# A nanobody interface on (d)CMP kinase

## The target and its site

The target was an actinomycete (d)CMP kinase, an enzyme that phosphorylates CMP and dCMP. Its site combined exposed β-strands with neighbouring helices.

Target sequence: MIGRVLAAPPRLGAVRLVAIDGPSGAGKSTVAAQLAADLREQGVSTAVVPTDHFATWTDPVAWWPRLVEGVLDPLAANRPGGYKQMIWADGIPRPGDLITVGVPEVLIVEGVSAGRRSVQHRISLLVWAECADPGTRLARSVARDGEASRAELSRWQAFETGWFAVDGTRERADVRVRS

Starting nanobody: QVQLQESGGGLVMTGGSLRLSCAVSGRDTDSYNYAWFRQAPGKEREFVSGMDIFYGLLYSADSVKDRFTISRDKTKNTVYLQMNSLKPEDTAVYYCAASRAKGGRLEAFERAKAYWGQGTQVTVSS

Backbone model:
């Protein structure tokens, strides 16, 4: 995978954007962490921005302008990015920590909609993470976020199916990684 | 596991600068996120600035935005907090912390078994 990343031309200014997309519970964060570790071992500066820093249950994909303005546009202009992470306080979403993203050689954006069609022209490599078993994906998501979130996570997985069908994300992927 | 020792605290005038150091020793020091916290007398410990080295991202509290910068020198195995434009309200004991928990917030460090230094006093006089 790192060979394909480094062989691809940068399309986010001088930065290579790697999008890791796929359904919740398909192992996107694990793939992102492993790719980042491998790139750093080769001396390649790498930052990882999870879409979970922006997304909420009530705004599943409409948050994208915040990522563009805070991360993609600054990095395309060779300037550090900045944004506030969304956090949950007593079940209410609110802005959290100020996060700074330096200008890396590789930016990994991982999460649902990271490979959306509208950003495809900025992506150097689109990776699709998949798991064939929806029950396994739901169990992984519940283990991550807690049993109290099960109903919401199940509704989220149904949303994802519609989104990926409309966006064609899997079909546009350069690399597919199965968990 | 890691051990942490802060240094570089002291008395400084309002508007001044100070750099805190946190010497890190032990095993697998590249497997931890690092952060600075502070505690003023009679107040709860609060998050100041942190780094998630797994994501390569820096975090900061709003109260120190554009004034404090966390950094790490892997060769010296030392974490720094550069503090500029200091104010009397920055007076506190500053603690270095290490944790495998992502995000660098106090809650993440409390939920994970974090390692803490003994603290270094910073006093900002008017």
């Amino acid at each position: 995978m790192i060979g394909r990343v480094l062989a691809a031309p940068p399309r986010l200014g001088a930065v290579r954007l790697v999008a890791i997309d796929g359904p919740s519970g398909a192992g996107k964060s694990t793939v992102a962490a492993q790719l980042a570790a491998d790139l750093r071992e080769q001396g390649v500066s790498t930052a990882v921005v999870p879409t979970d820093h922006f997304a909420t249950w009530t705004d599943p994909v409409a948050w994208w302008p915040r990522l563009v303005e805070g991360v993609l546009d600054p990095l395309a202009a060779n300037r550090p990015g900045g944004y506030k992470q969304m956090i949950w306080a007593d079940g209410i979403p609110r802005p959290g920590d100020l996060i700074t993203v330096g200008v890396p050689e590789v930016l990994i954006v991982e999460g649902v909609s990271a490979g959306r069609r509208s950003v495809q022209h900025r992506i150097s490599l689109l990776v699709w993470a998949e798991c064939a078993d929806p029950g396994t994906r739901l169990a992984r998501s519940v283990a991550r976020d807690g049993e109290a979130s099960r109903a919401e996570l199940s509704r989220w997985q149904a949303f994802e199916t519609g989104w990926f069908a409309v966006d064609g994300t899997r079909e546009r992927a350069d690399v597919r990684v199965r968990s | 596991q890691v051990q942490l020792q802060e240094s570089g605290g002291g008395l400084v005038m309002t508007g001044g600068s100070l750099r805190l150091s946190c010497a890190v020793s032990g095993r697998d020091t590249d497997s931890y996120n690092y952060a600075w916290f502070r505690q003023a007398p009679g107040k709860e410990r609060e998050f100041v600035s942190g780094m998630d080295i797994f994501y390569g991202l820096l975090y900061s509290a709003d109260s120190v935005k554009d004034r404090f910068t966390i950094s790490r020198d892997k060769t010296k195995n030392t974490v720094y907090l550069q503090m500029n434009s200091l104010k009397p309200e920055d007076t506190a004991v500053y603690y270095c912390a290490a944790s495998r928990a992502k995000g660098g917030r106090l809650e993440a460090f409390e939920r994970a078994k974090a390692y803490w230094g003994q603290g270094t006093q910073v006093t900002v006089s008017s």

Numbering runs sequentially along each chain, without an antibody scheme. All structures and binding effects were modelled by computer rather than measured.

Initially, the nanobody's CDR2 loop and adjoining framework lay along the target strands. Binder Tyr55, Leu58 and Ser60 formed backbone hydrogen bonds with target Val48, Thr100 and Leu98, respectively. Binder Asp62 made a salt bridge with target Lys84, as did binder Arg105, in CDR3, with target Asp97. Every substitution below was made in the nanobody, on the current lead (the best design so far).

## CDR2 at the target strands, and the CDR3 loop

Tyr55Thr with Leu57Thr gave a far poorer predicted binder than the starting design. Tyr55 had rested against target Val48 and Pro50, and Leu57 against target Ile99 and Val101. The variant could not be placed reliably, perhaps because the threonines together covered too little of this nonpolar surface.

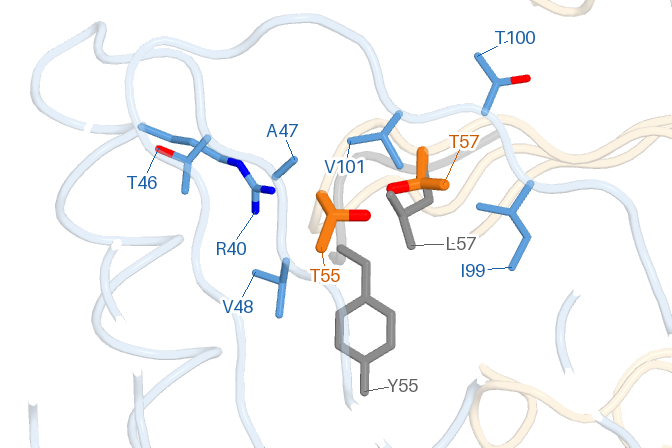
Tyr55Thr and Leu57Thr overlaid on the lead's pose near target Val48, Ile99 and Val101, with old side chains gray, new ones orange and target residues blue. In every panel, a dashed line is a polar contact in that particular model; a bond that most other predictions lack is treated as absent in the text.

Tyr55Gly plus Ala101Ser was also a much poorer predicted binder. No dependable binding mode emerged. Binder Ala101 had made no lasting contact, so suspicion fell on the glycine, which removed the ring beside target Val48 and Pro50 and could have loosened the backbone.

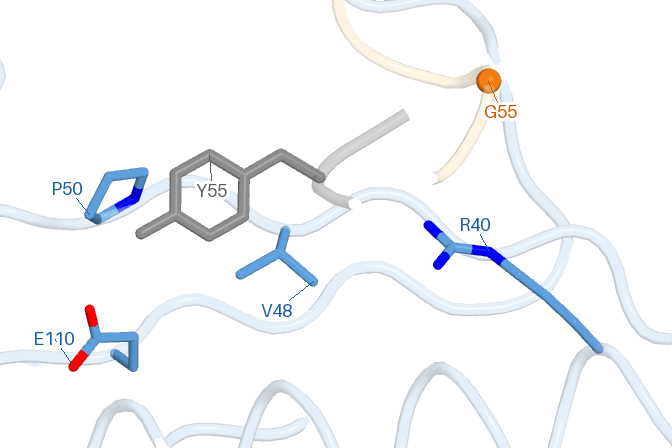
Tyr55Gly overlaid on the lead's pose, with target Arg40, Val48, Pro50 and Glu110.

Gly104Val and Glu107Ser produced a better predicted binder, which became the current lead. Neither CDR3 position touched the target consistently before or after, so contacts did not explain the gain. Altered loop shape or charge was one possibility.

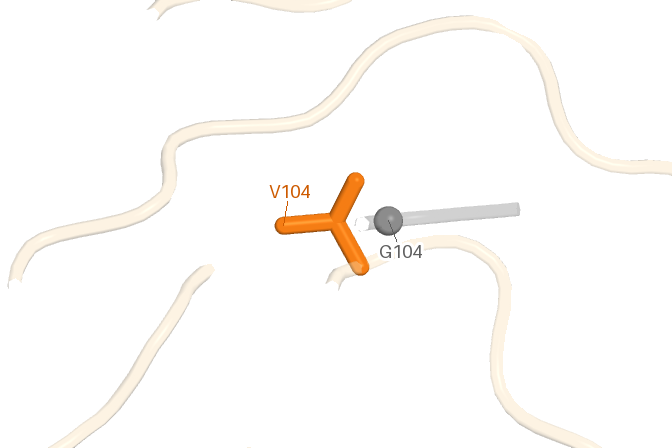
Gly104Val, with no target residue close enough to draw.

Combining Tyr55Gly, Arg100Ser and Ala101Ser made a far poorer predicted binder. Its placement was uncertain. Only Tyr55 had engaged the target steadily, again suggesting that the strand near target Val48 needed support from a side chain.

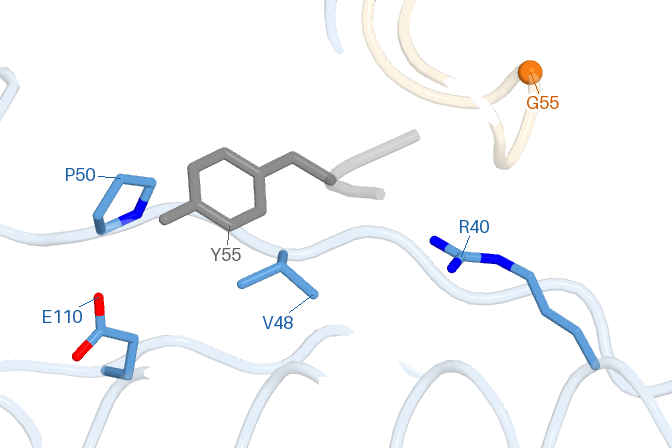
Tyr55Gly superposed on the lead's pose beside target Arg40, Val48, Pro50 and Glu110.

## CDR2 between the helix and the strands

The variant carrying Phe54Ile and Tyr55Thr was a better predicted binder and took over as lead. Ile54 kept the backbone hydrogen bond to target Arg40 and added a nonpolar contact with target Ala33. Thr55 lost target Pro50 but retained its backbone pairing and packing with Val48, while its backbone also bonded to Arg40. Threonine was therefore tolerated here, which pointed to Leu57Thr as the likelier problem in the first variant.

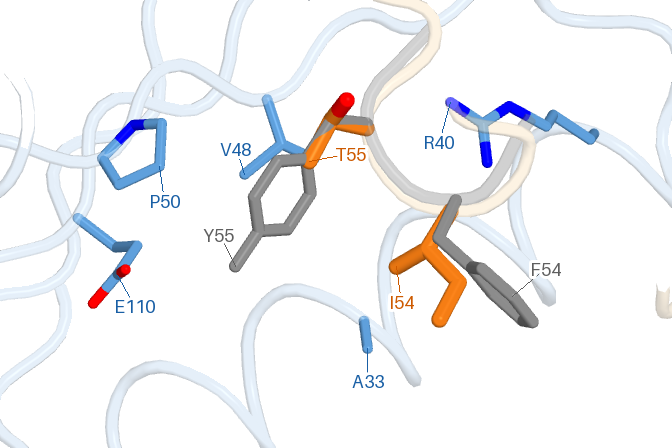
Phe54Ile and Tyr55Thr with target Ala33, Arg40, Val48, Pro50 and Glu110.

Thr55Ser with Leu57Ala yielded a much poorer predicted binder. The model found no convincing arrangement. Both side chains had shrunk, plausibly leaving too little hydrocarbon against target Val48, Ile99 and Val101.

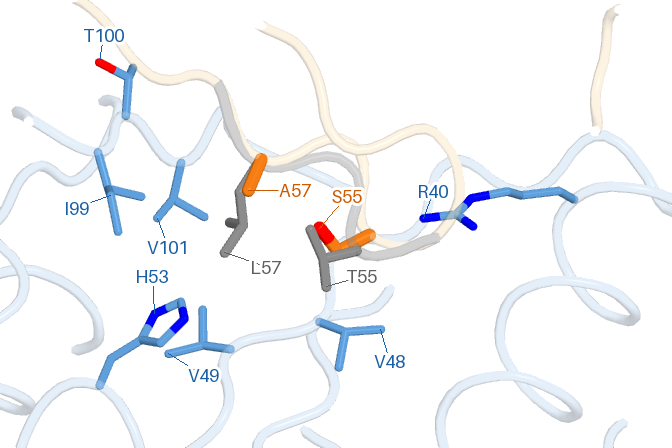
Thr55Ser and Leu57Ala overlaid on the lead's pose near target Val48, Ile99 and Val101.

Thr55Ser, Leu57Arg and Tyr59Arg together made a far poorer predicted binder. No reliable complex resulted. Leu57 and Tyr59 had both leaned against target Ile99, and charged arginines probably suited that hydrophobic patch badly.

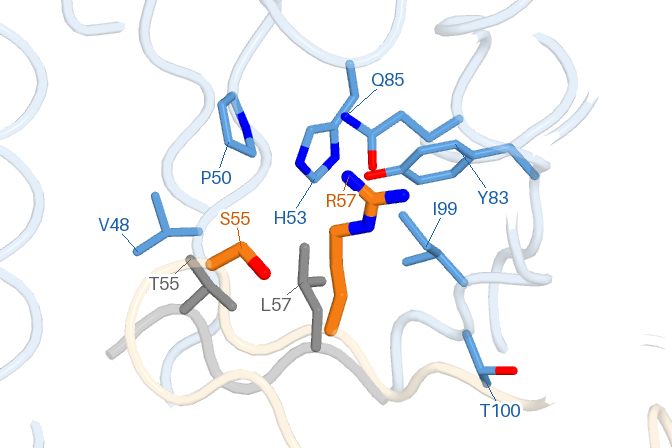
Thr55Ser and Leu57Arg overlaid on the lead's pose near target Val48, His53 and Ile99.

With Leu57Met and Leu58Thr, the design was a much poorer predicted binder. Its position on the target was unresolved. Methionine preserved hydrophobicity, so leucine's branched shape may have mattered against target Ile99 and Val101. Alternatively, Thr58 may have disturbed the backbone pairing with target Thr100.

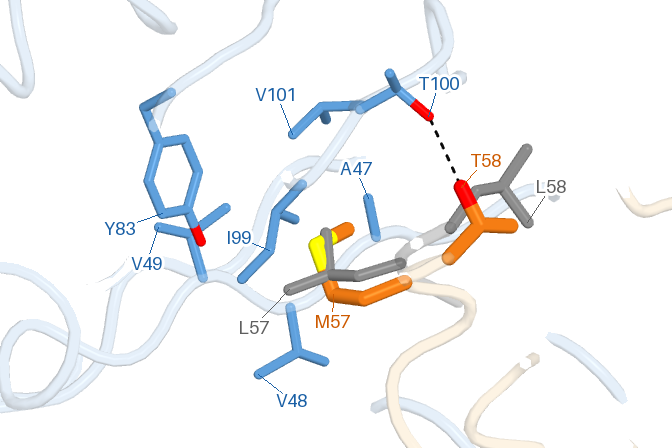
Leu57Met and Leu58Thr beside target Val48, Ile99, Thr100 and Val101.

A far poorer predicted binder also came from Thr55Ile with Tyr59Leu. The model could not settle on a fit. Thr55 had adjoined target Arg40 and Val48, and Tyr59 target Ile99; greater hydrophobicity alone apparently did not suffice.

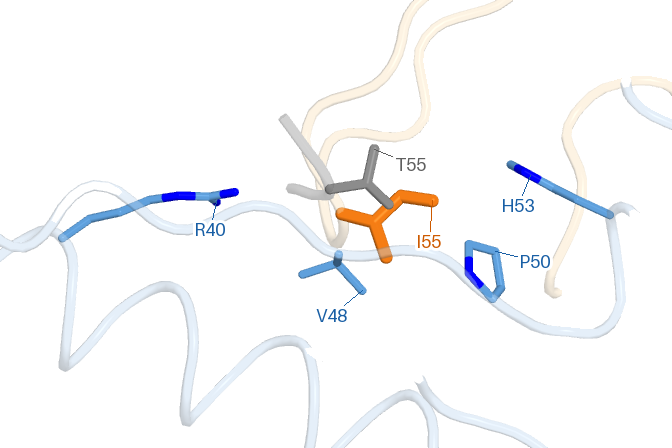
Thr55Ile with target Arg40, Val48, Pro50 and His53.

Ile54Thr plus Lys102Glu was a poorer predicted binder. Thr54 kept the backbone bond to target Arg40 but lost Ala33, consistent with a smaller, more polar side chain. Binder Arg105 gained packing against target Asp97. Position 102 made no stable contact either way, though its charge reversal could have contributed.

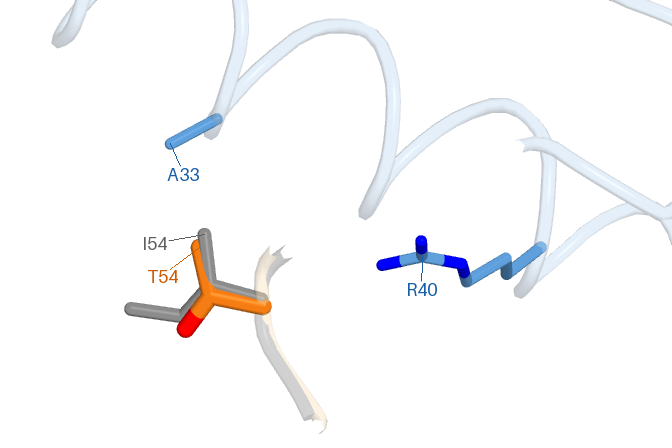
Ile54Thr beside target Ala33 and Arg40.

## Polar contacts around CDR2 and CDR3

Ile53Val, Thr55Tyr and Lys102Arg gave a better predicted binder, the new lead. The restored Tyr55 gave up threonine's bond to target Arg40 but kept Val48, regained Pro50 and hydrogen-bonded to Glu110. Binder Val53 lost its backbone bond to target Arg40 and only grazed it, while Arg102, like the lysine, made no steady contact. In this design, binder Tyr59 also hydrogen-bonded to target His53, and binder Leu57 reached target Val48. The tyrosine at 55 plausibly helped, but no substitution was isolated.

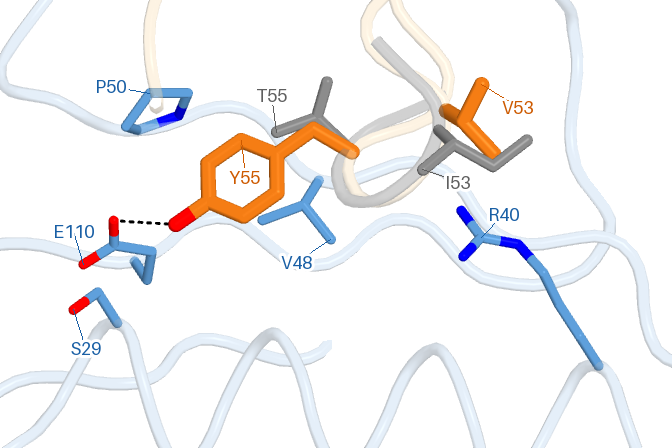
Ile53Val and Thr55Tyr with target Ser29, Arg40, Val48, Pro50 and Glu110.

Tyr55Phe, Tyr59Phe and Arg102Lys made a poorer predicted binder. The rings maintained their contacts with target Val48, Pro50 and Ile99, but without hydroxyls they lost the hydrogen bonds to target Glu110 and His53, a likely cause. Binder Lys102 merely brushed target Ser29.

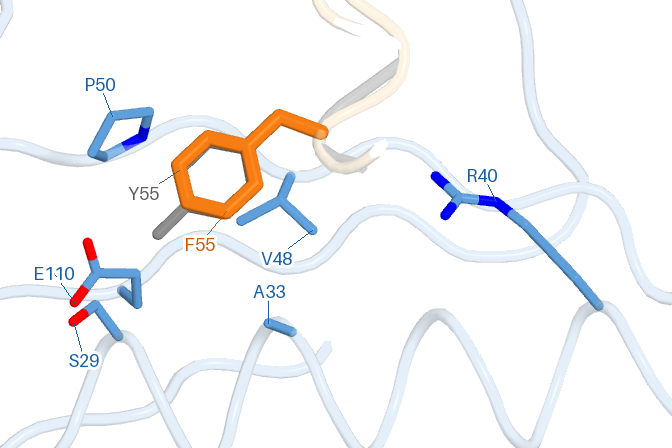
Tyr55Phe with target Ser29, Ala33, Arg40, Val48, Pro50 and Glu110.

The combination of Ile54Val, Leu57Gly and Tyr59His was a far poorer predicted binder. It had no trustworthy placement. Glycine removed the side chain spanning target Val48, Ile99 and Val101, while the other substitutions shortened those reaching target Ala33 and His53.

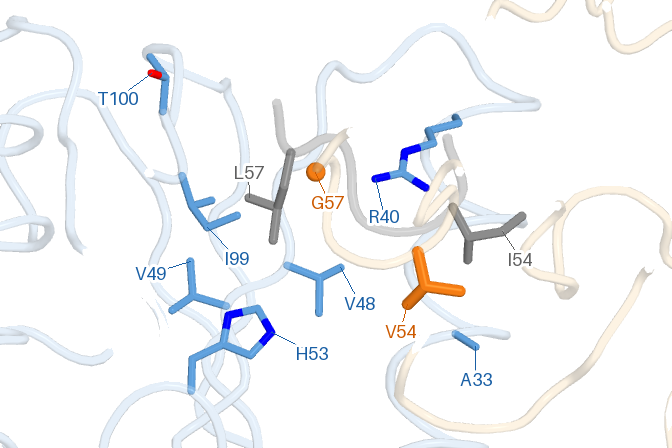
Ile54Val and Leu57Gly near target Ala33, Arg40, Val48 and Ile99.

Tyr59Trp, Arg102Gly and Arg105Leu resulted in a much poorer predicted binder. Trp59 still met target Ile99 but no longer bonded to His53. Uncharged Leu105 forfeited the salt bridge with target Asp97 and only skimmed Gln85. Either loss could have mattered, as could the glycine, although position 102 remained out of steady contact.

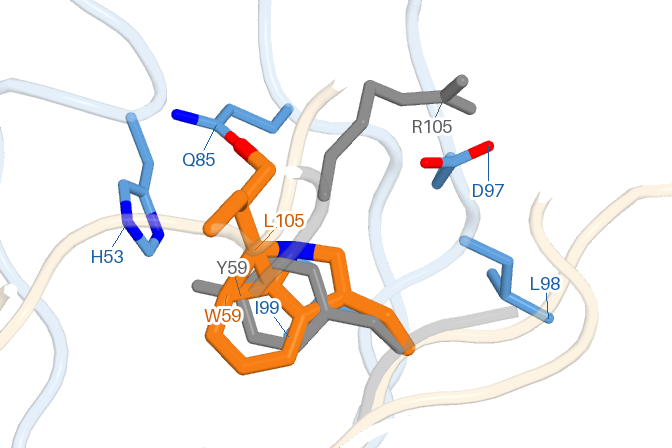
Tyr59Trp and Arg105Leu with target His53, Gln85, Asp97, Leu98 and Ile99.

Tyr59Asp with Arg102Tyr was likewise a far poorer predicted binder. Its binding mode stayed uncertain. Aspartate replaced the residue that had engaged target His53 and Ile99, probably bringing charge too near a nonpolar surface. Arg102 had no persistent contact to lose.

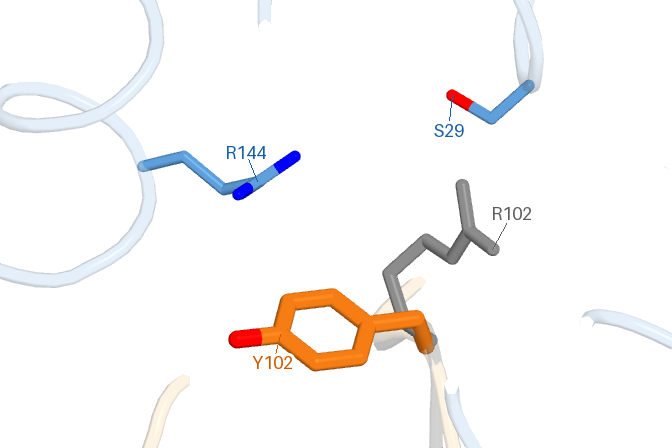
Arg102Tyr overlaid on the lead's pose near target Ser29 and Arg144.

Leu58Gly and Arg102Gly produced a much poorer predicted binder. Gly58 preserved the backbone bond to target Thr100, and position 102 still lacked a regular partner. Elsewhere, however, binder Ile54 lost target Ala33 and binder Tyr55 lost its bond to target Glu110, suggesting that added flexibility had shifted CDR2.

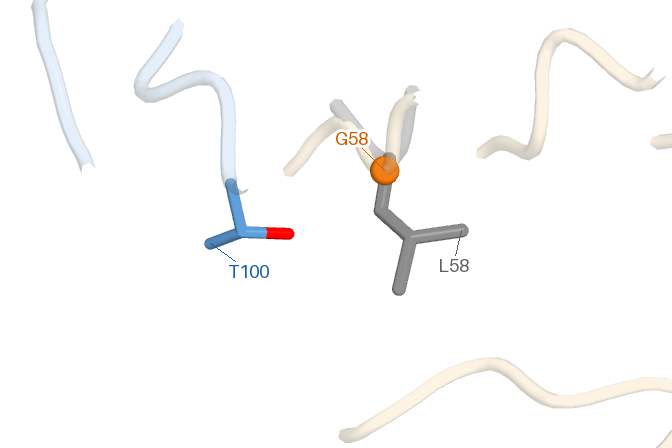
Leu58Gly beside target Thr100.

## The interface as a whole

The best design carried Ile53Val, Phe54Ile, Lys102Arg, Gly104Val and Glu107Ser, with Tyr55 restored. It was a far better predicted binder than the start, with a confidently modelled interface.

Final nanobody: QVQLQESGGGLVMTGGSLRLSCAVSGRDTDSYNYAWFRQAPGKEREFVSGMDVIYGLLYSADSVKDRFTISRDKTKNTVYLQMNSLKPEDTAVYYCAASRARGVRLSAFERAKAYWGQGTQVTVSS

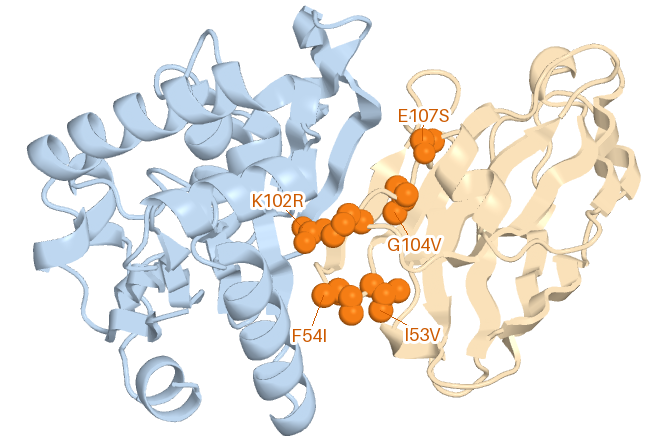
The final complex, with the target pale blue, the binder pale orange and side chains differing from the start as orange spheres.

The predictions favored backbone pairing from binder positions 55, 58 and 60 to target Val48, Thr100 and Leu98, supported by well-fitting side chains. These were isoleucine at 54 against target Ala33, leucine at 57 across target Val48, Ile99 and Val101, and leucine at 58. Tyrosines at 55 and 59 combined nonpolar packing with hydrogen bonds to target Glu110 and His53, although threonine was workable at 55. Binder Asp62 and Arg105 complemented target Lys84 and Asp97. The CDR3 pair Val104 and Ser107 was favored for reasons the contacts left unexplained.

The predictions disfavored glycine at 55, 57 or 58, charge beside target Ile99, and removal of both tyrosine hydroxyls. Every variant replacing Leu57, Leu58 or Tyr59 was a poorer predicted binder, but substitutions always came in groups, so each position's individual role remained an inference.